The target was a pyridoxamine 5'-phosphate oxidase family protein from Streptomyces.

Target sequence: MFLDNAFRALDRQECLRLLAKVPVGRVVYTRQALPAVLPVNFSLDTDTSVLLCTSPDSDLVRAIDGVVIAFEADEFDADTRSGWSVVVTGRADVVTDPAEHERLSQSGPASWMPLRDAVFVRIESELVTGRELRGTPGLR

Starting minibinder sequence: MSAVERAKNAIREMVRDAELLEDPEFRKELLELLKEMSSEEVQAIYNEIKAFVEAVERFPEGPEPPEVVEESIKRLKQILEILKEELESR

Backbone model:
Amino acid sequence: MFLDNAFRALDRQECLRLLAKVPVGRVVYTRQALPAVLPVNFSLDTDTSVLLCTSPDSDLVRAIDGVVIAFEADEFDADTRSGWSVVVTGRADVVTDPAEHERLSQSGPASWMPLRDAVFVRIESELVTGRELRGTPGLR
Amino acid sequence: MSAVERAKNAIREMVRDAELLEDPEFRKELLELLKEMSSEEVQAIYNEIKAFVEAVERFPEGPEPPEVVEESIKRLKQILEILKEELESR
């Protein structure tokens, strides 16, 4: 059966290692009582929290500060139909400590969108789950 | 600052400012940086930008104004073509 041999659960350390390999993920949150998904550039901090940057005027900031949300990243090879998906669930907080903001401005995530005066958001890696999809050689 | 970091910064400037993207001298500077980079390094930037563009196009609802998003994606696609042409020239 196709589903029986396609998915393997990943442990926390594998998930965190995979997250470090990709630069883009998706925030999943509630906006005006509806689910919303937003692609963002991100990085992992040394404490394994997910860091993202966004505009200070962002509706995202207002919607997620102090709230438990999900963050998802993946990497999929369409030719082999293989890859992985990782979800981080945890509380998101806007970085307000000036020393942390300065550190992240120098070494933190950067966006391909033209941001000015970036705001950083930290998502605690409270729950980390992941799955690996293994492709079958020769399938198209 | 490495050639990879300088190239990424140049690309961000081109996204921010359409006049830089169309400026032959600025494009020449980017191409010279790309030639200092390995094919794997150029491919990594290409893949990063492509993944970002595809994600935004699939989920275009975001915090930035729609016109800013639309212009940024347009410029990033032009930059993807520049990167692709450089990779194909090797």
């Amino acid at each position: 059966m196709f589903l029986d041999n396609a998915f393997r659960a990943l442990d926390r350390q594998e998930c965190l290692r995979l997250l470090a390999k990709v630069p883009v993920g998706r925030v999943v949150y509630t906006r005006q009582a509806l689910p919303a998904v937003l692609p963002v550039n991100f990085s992992l901090d040394t404490d394994t929290s997910v860091l993202l940057c966004t505009s200070p005027d962002s509706d995202l900031v207002r919607a997620i500060d102090g709230v438990v949300i999900a963050f998802e990243a993946d990497e999929f090879d369409a030719d082999t139909r293989s890859g992985w998906s990782v979800v981080v669930t945890g509380r998101a907080d806007v970085v307000t400590d000036p020393a942390e903001h300065e550190r992240l401005s120098q070494s933190g995530p950067a966006s391909w969108m033209p941001l000015r005066d970036a705001v950083f958001v930290r998502i605690e890696s409270e729950l980390v789950t992941g799955r690996e999809l293994r492709g079958t050689p020769g399938l198209r | 600052m490495s050639a990879v970091e300088r190239a990424k910064n140049a690309i961000r400037e081109m996204v921010r400012d359409a006049e830089l993207l169309e400026d032959p001298e600025f494009r020449k500077e980017l191409l010279e940086l790309l030639k200092e980079m390995s094919s794997e390094e150029v491919q990594a930037i290409y893949n990063e930008i492509k993944a970002f563009v595809e994600a935004v196009e699939r989920f275009p609802e975001g915090p930035e104004p729609p016109e800013v998003v639309e212009e940024s994606i347009k410029r990033l696609k032009q930059i993807l073509e520049i990167l692709k042409e450089e990779l194909e020239s090797r």

All structures and effects on binding were computed, not measured by experiment.

The first variant combined F59S and P63E, in a binder loop where Phe59 had touched the target's Val37 and Pro39, and Pro63 its Leu38 and Ser58. It was predicted to engage the target about as strongly as the starting design, which remained the current lead. The variant could not be placed reliably, so its contacts offered no explanation.

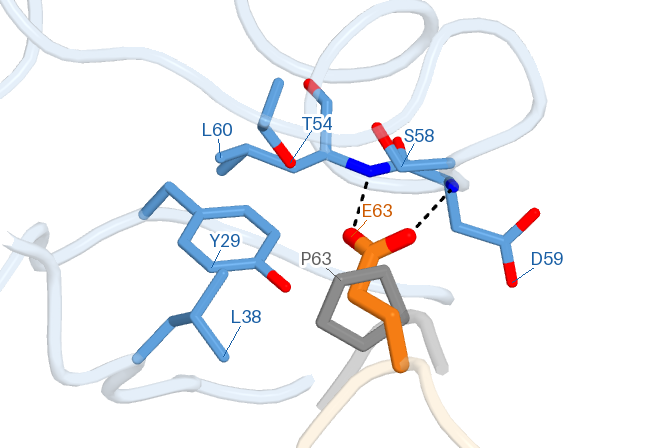
P63E near the target's Leu38, Thr54 and Ser58, with the old side chain in gray, the new one in orange and target residues in blue. Throughout, dashed lines are the polar contacts of just the one model drawn; a bond that most other predictions lack is treated as absent in the text.

F59M was paired with V68I. Phe59 had rested on the target's Val37 and Pro39, and Val68, in helix 5, on its Pro114. With both in place, predicted binding stayed level, and the lead was unchanged. Met59 kept the same partners, Ile68 only grazed Pro114, and the binder's Glu61 lost a salt bridge to the target's Arg31. Methionine seemed able to supply a nonpolar contact much like the ring's.

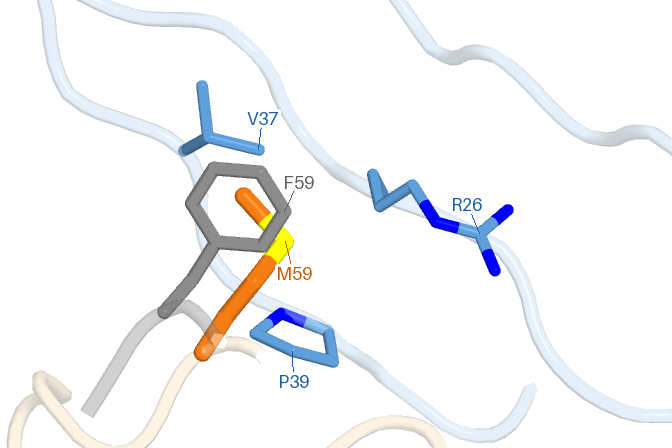
F59M beside the target's Arg26, Val37 and Pro39.

A51M and S72A came next. Ala51, in helix 4, had made no steady contact, while Ser72, in helix 5, had touched the target's Met113. Where these replacements were made, predicted affinity climbed, and the variant became the current lead. Met51 reached the target's Val22, Pro23 and Val24, and Ala72 stayed against Met113. Added nonpolar contact and alanine's preference for helices were both plausible reasons, but neither replacement was tested alone.

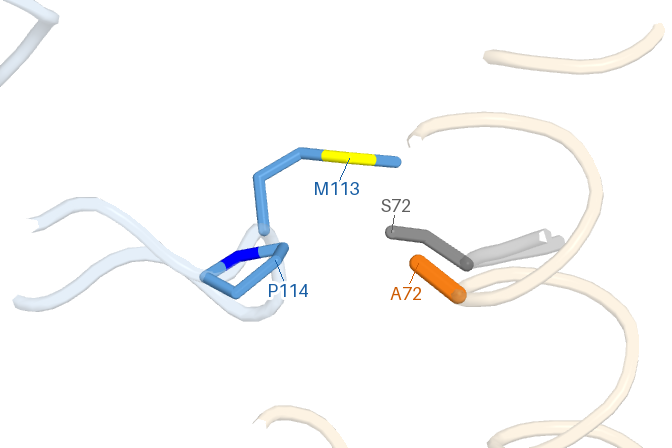
S72A beside the target's Met113 and Pro114.

K8Y and A55M replaced a helix 1 lysine that lay against the target's Trp112 and a helix 4 alanine that met its Pro39. Due to the pair, the modelled interaction was undermined, and both were dropped. No dependable pose emerged. Either bulkier side chain might have crowded the interface.

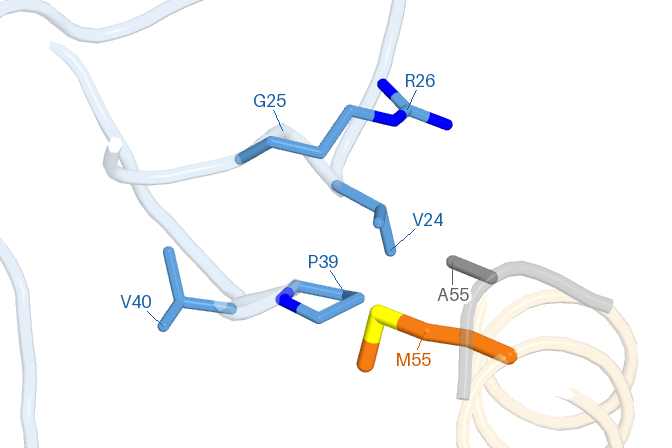
A55M near the target's Val24, Arg26 and Pro39.

V69L was examined at a helix 5 valine that touched the target's Met113. Predicted binding was diminished by it, and Val69 was kept. The binder's placement became uncertain; possibly the longer leucine did not fit the space beside Met113.

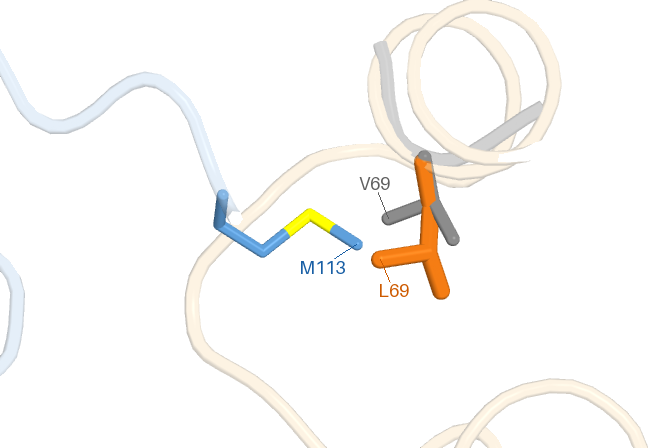
V69L beside the target's Met113, with the variant laid onto the earlier design's pose.

P63F put an aromatic ring at the loop position that had contacted the target's Leu38 and Ser58. This variant was predicted to bind about as tightly as the current lead and was not carried forward. The binder shifted, bringing Phe63 against the target's Asn41 and Met113. The binder's Arg12 gained a hydrogen bond to the target's Ser111, while its Glu48 and Phe52 lost contact with Pro23 and Val24, respectively. Gains and losses may have cancelled.

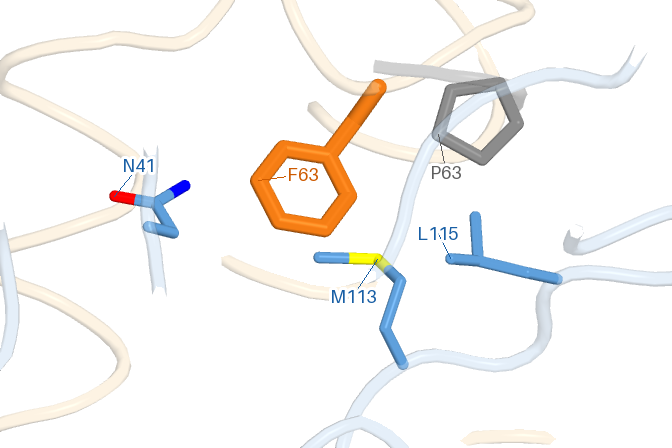
P63F near the target's Asn41, Met113 and Leu115, with the old binder laid onto the new pose.

E48Y replaced a helix 4 glutamate that had touched the target's Pro23 and hydrogen-bonded to its Trp112. The variant was predicted to engage the target less strongly than the current lead, so Glu48 stayed. Tyr48 spread across the target's Lys21, Val22, Pro23 and Trp112, but the hydrogen bond disappeared and the binder moved, drawing its Ala55 away from the target's Pro39. The broader contact apparently did not make up for those changes.

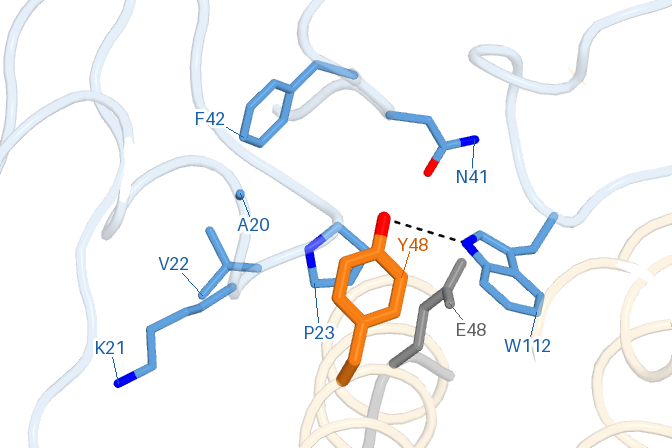
E48Y among the target's Lys21, Val22, Pro23 and Trp112.

L76R changed a helix 5 leucine that sat against the target's Trp112. With it in place, predicted binding fell sharply, and Leu76 was retained. No reliable pose was found. A charged group was probably a poor substitute for leucine in the nonpolar surroundings of the tryptophan ring.

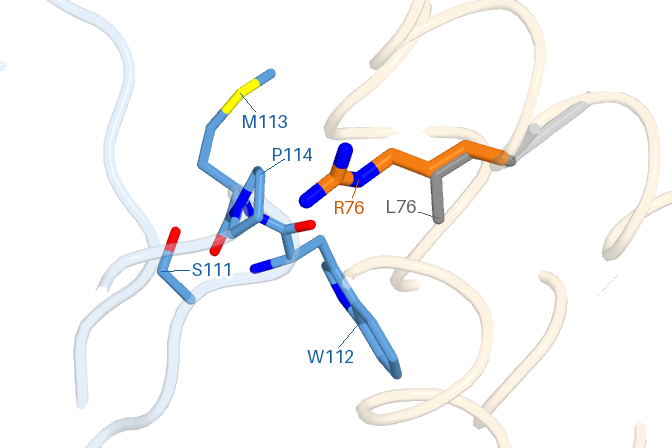
L76R near the target's Trp112 and Met113, with the variant laid onto the earlier design's pose.

F52R changed a helix 4 phenylalanine that had contacted the target's Val24, Asn41, Trp112 and Met113. Where it was made, predicted affinity climbed steeply, and this variant became the current lead. Arg52 still lay against Trp112 but also hydrogen-bonded to the target's Asn41 and Ser43. The binder settled into a new pose, in which its Arg12 bonded to the side chain of the target's Ser111 and its Arg16 to that residue's backbone. Arginine probably suited the site because its hydrocarbon stem could cover the tryptophan while its tip reached polar groups that phenylalanine could not satisfy.

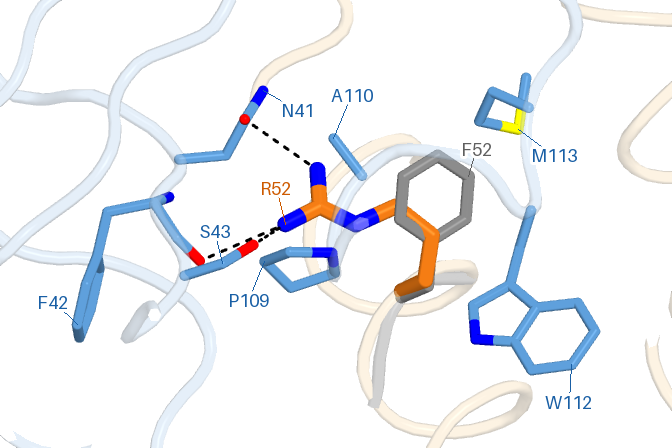
F52R among the target's Asn41, Ser43 and Trp112, with the old binder laid onto the new pose.

E64Y was combined with L76M. The binder's loop residue Glu64 had lain along the target's Pro114, Leu115 and Arg116, hydrogen-bonding to the Arg116 backbone, and Leu76 had touched Trp112. Due to these replacements, the modelled interaction was severely undermined, and neither was kept. Tyr64 touched only Leu115, Met76 met Trp112 and Met113, and the binder's Arg52 lost its bonds to Asn41 and Ser43. The missing hydrogen bonds were a likely cause, though the two replacements could not be told apart.

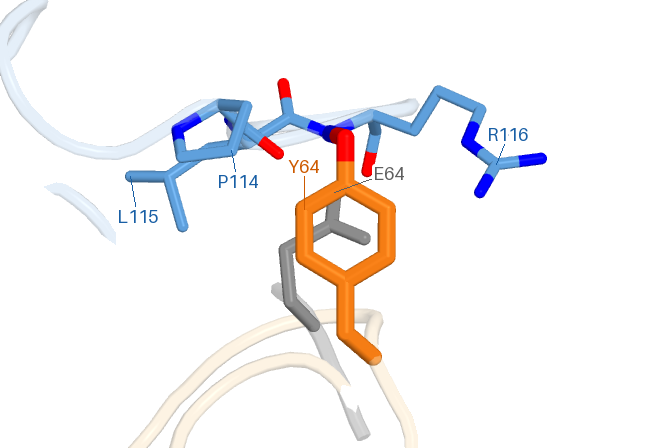
E64Y beside the target's Pro114, Leu115 and Arg116.

R58L was examined at a helix 4 arginine that touched the target's Val24. Predicted binding was enhanced by it, making this the current lead. Leu58 had the same partner, so the contacts alone did not explain the gain. A compact, uncharged side chain may simply have matched the valine better.

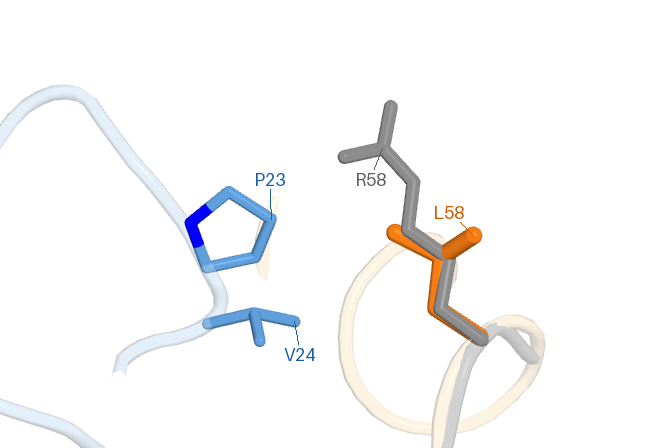
R58L beside the target's Pro23 and Val24.

R52F restored phenylalanine where Arg52 had bonded to the target's Asn41 and Ser43 and touched its Ala110 and Trp112. The variant was predicted to bind far more loosely, and Arg52 stayed. Phe52 contacted Asn41, Trp112 and Met113 without hydrogen bonding. The pose shifted, and the binder's Arg12 lost its bonds to the target's Gln106 and Ser111, suggesting that position 52 also helped to align helix 1.

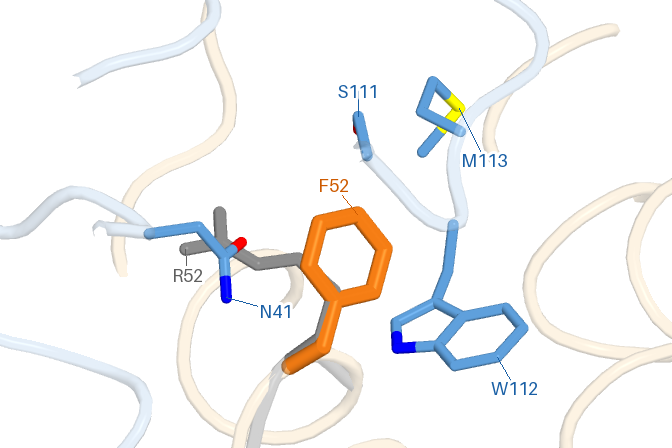
R52F near the target's Asn41, Trp112 and Met113, with the old binder laid onto the new pose.

R16K was then tried together with R52F. Arg16, in helix 1, had touched the target's Pro114 and bonded to the backbone of Ser111 and Met113, while Arg52 had bonded to Asn41 and Ser43. This variant was predicted to engage the target much less strongly than the current lead and was set aside. Lys16 kept only the Pro114 contact, Phe52 made no hydrogen bonds, and the binder shifted, again losing Arg12's bonds. Since R52F alone had caused a large drop, the effect of R16K remained unclear.

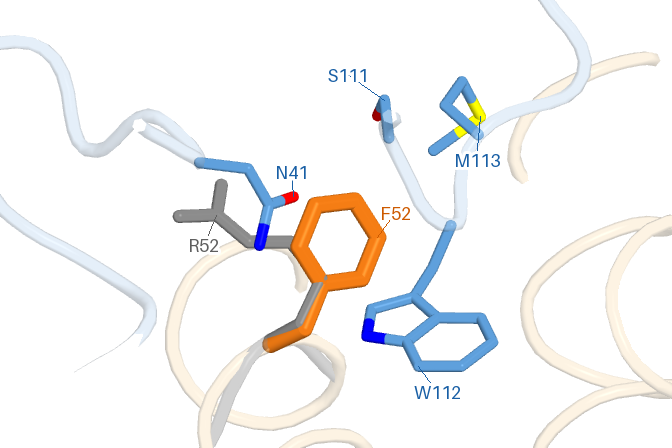
R52F, made alongside R16K, near the target's Asn41 and Trp112, with the old binder laid onto the new pose.

I11M replaced a helix 1 isoleucine that rested on the target's Trp112. With it in place, predicted binding stayed level, and Ile11 was kept. Met11 touched the same ring, with small gains and losses elsewhere, so either nonpolar side chain seemed adequate.

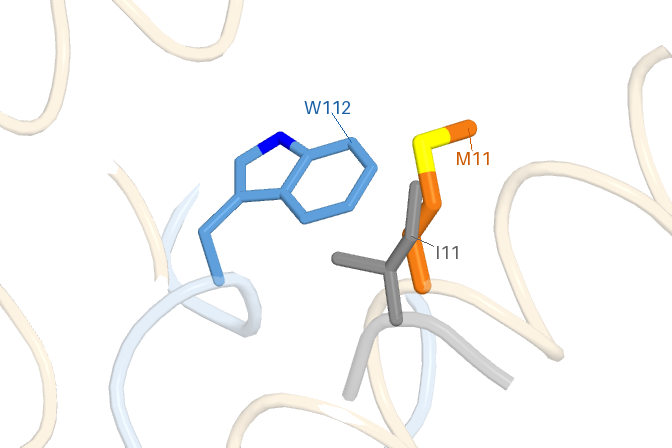
I11M beside the target's Trp112.

R12S shortened a helix 1 residue that had touched the target's Gln106, Ser107 and Trp112 and hydrogen-bonded to Ser111 and the Gln106 backbone. Where it was made, predicted affinity dropped steeply, and Arg12 was retained. The variant had no trustworthy pose. Serine was presumably too short to span the target loop as arginine had.

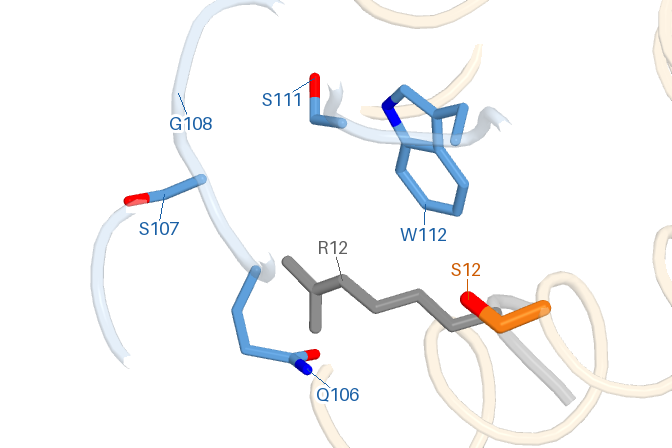
R12S near the target's Gln106, Ser107, Ser111 and Trp112.

R16W and E48F introduced aromatic rings where Arg16 had bonded to the backbone of the target's Ser111 and Met113 and where Glu48 had touched its Trp112. Due to the pair, the modelled interaction was greatly weakened, and the lead was unchanged. The binder could not be placed with confidence. Loss of Arg16's bonds could have contributed, as could a ring at position 48, where tyrosine had already fared poorly.

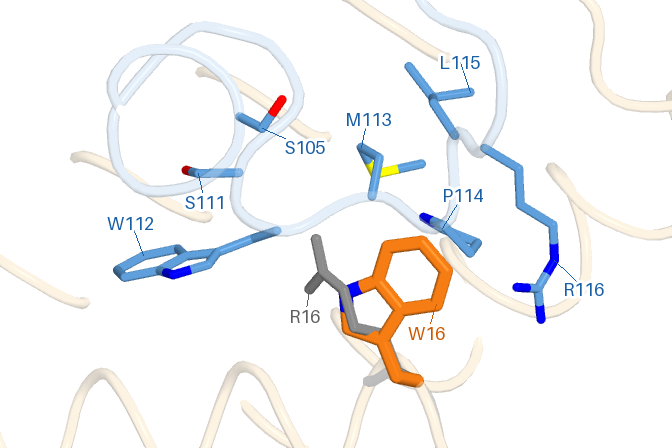
R16W near the target's Ser111, Met113 and Pro114.

I11M and R52F were examined together. Both original residues had touched the target's Trp112, and Arg52 had also bonded to Asn41 and Ser43. Predicted binding was greatly diminished, and the pair was dropped. Met11 and Phe52 both met Trp112, but the bonds from position 52 vanished, as did those from the binder's Arg12 and Arg16 to the target's Ser111. The separate variants pointed to R52F as the cause.

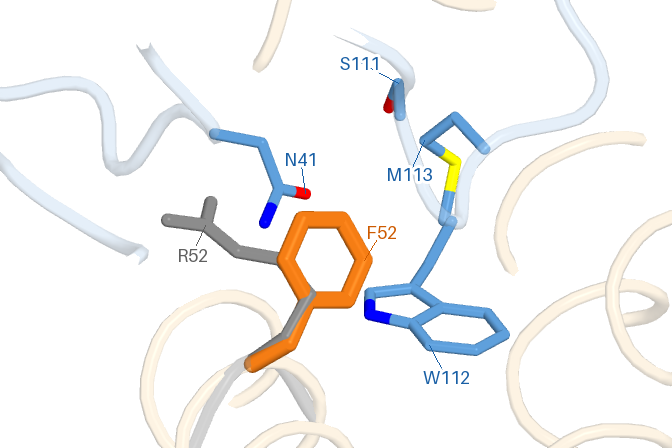
R52F, made alongside I11M, near the target's Asn41 and Trp112, with the old binder laid onto the new pose.

R52K exchanged the arginine that bonded to the target's Asn41 and Ser43 for another long, basic residue. The variant was predicted to bind about as tightly as the current lead, which stayed in place. Lys52 kept the Ser43 bond and lay against Trp112 and Met113, although the Asn41 bond was lost. A long side chain with a positively charged, hydrogen-donating tip therefore seemed to matter more than arginine itself.

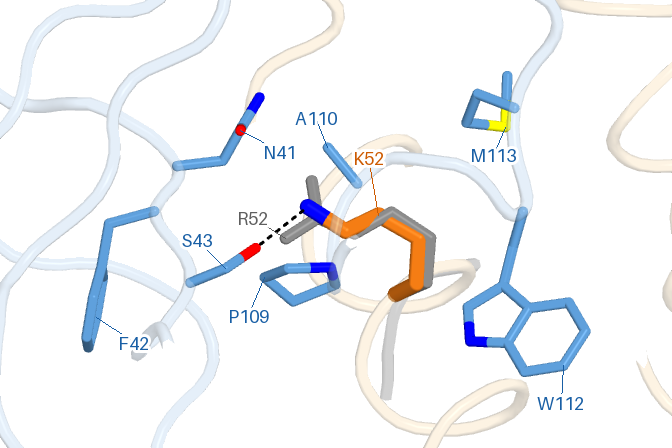
R52K among the target's Asn41, Ser43, Trp112 and Met113.

The best design carried A51M, F52R, R58L and S72A. It had a confidently modelled interface and was predicted to bind far more strongly than the starting design.

Final sequence: MSAVERAKNAIREMVRDAELLEDPEFRKELLELLKEMSSEEVQAIYNEIKMRVEAVELFPEGPEPPEVVEEAIKRLKQILEILKEELESR

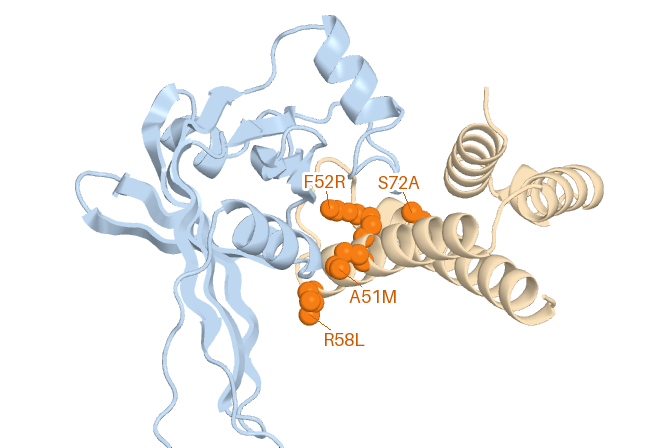
The final complex, with the target in pale blue, the binder in pale orange and side chains that differ from the start as orange spheres.

Overall, the predictions favored a binder that surrounded the target's Trp112 and Met113 with nonpolar groups and hydrogen-bonded to the residues nearby. The binder's Ile11, Ile45, Ile49 and Leu76 covered Trp112, while Val56, Val69 and Ala72 met Met113. Met51 and Leu58 supplied nonpolar contact along the target's Lys21 to Val24. Position 52 needed arginine or lysine to reach the target's Ser43, and position 12 favored arginine, which bonded to Gln106 and Ser111. Arg16 and Glu64 bonded to the target's backbone and appeared worth keeping, though each was replaced only in combination. Position 11 tolerated methionine, and loop positions 59 and 63 accepted some variation in the earlier designs. The predictions argued against phenylalanine at 52, serine at 12, arginine at 76, leucine at 69 and tyrosine at 48.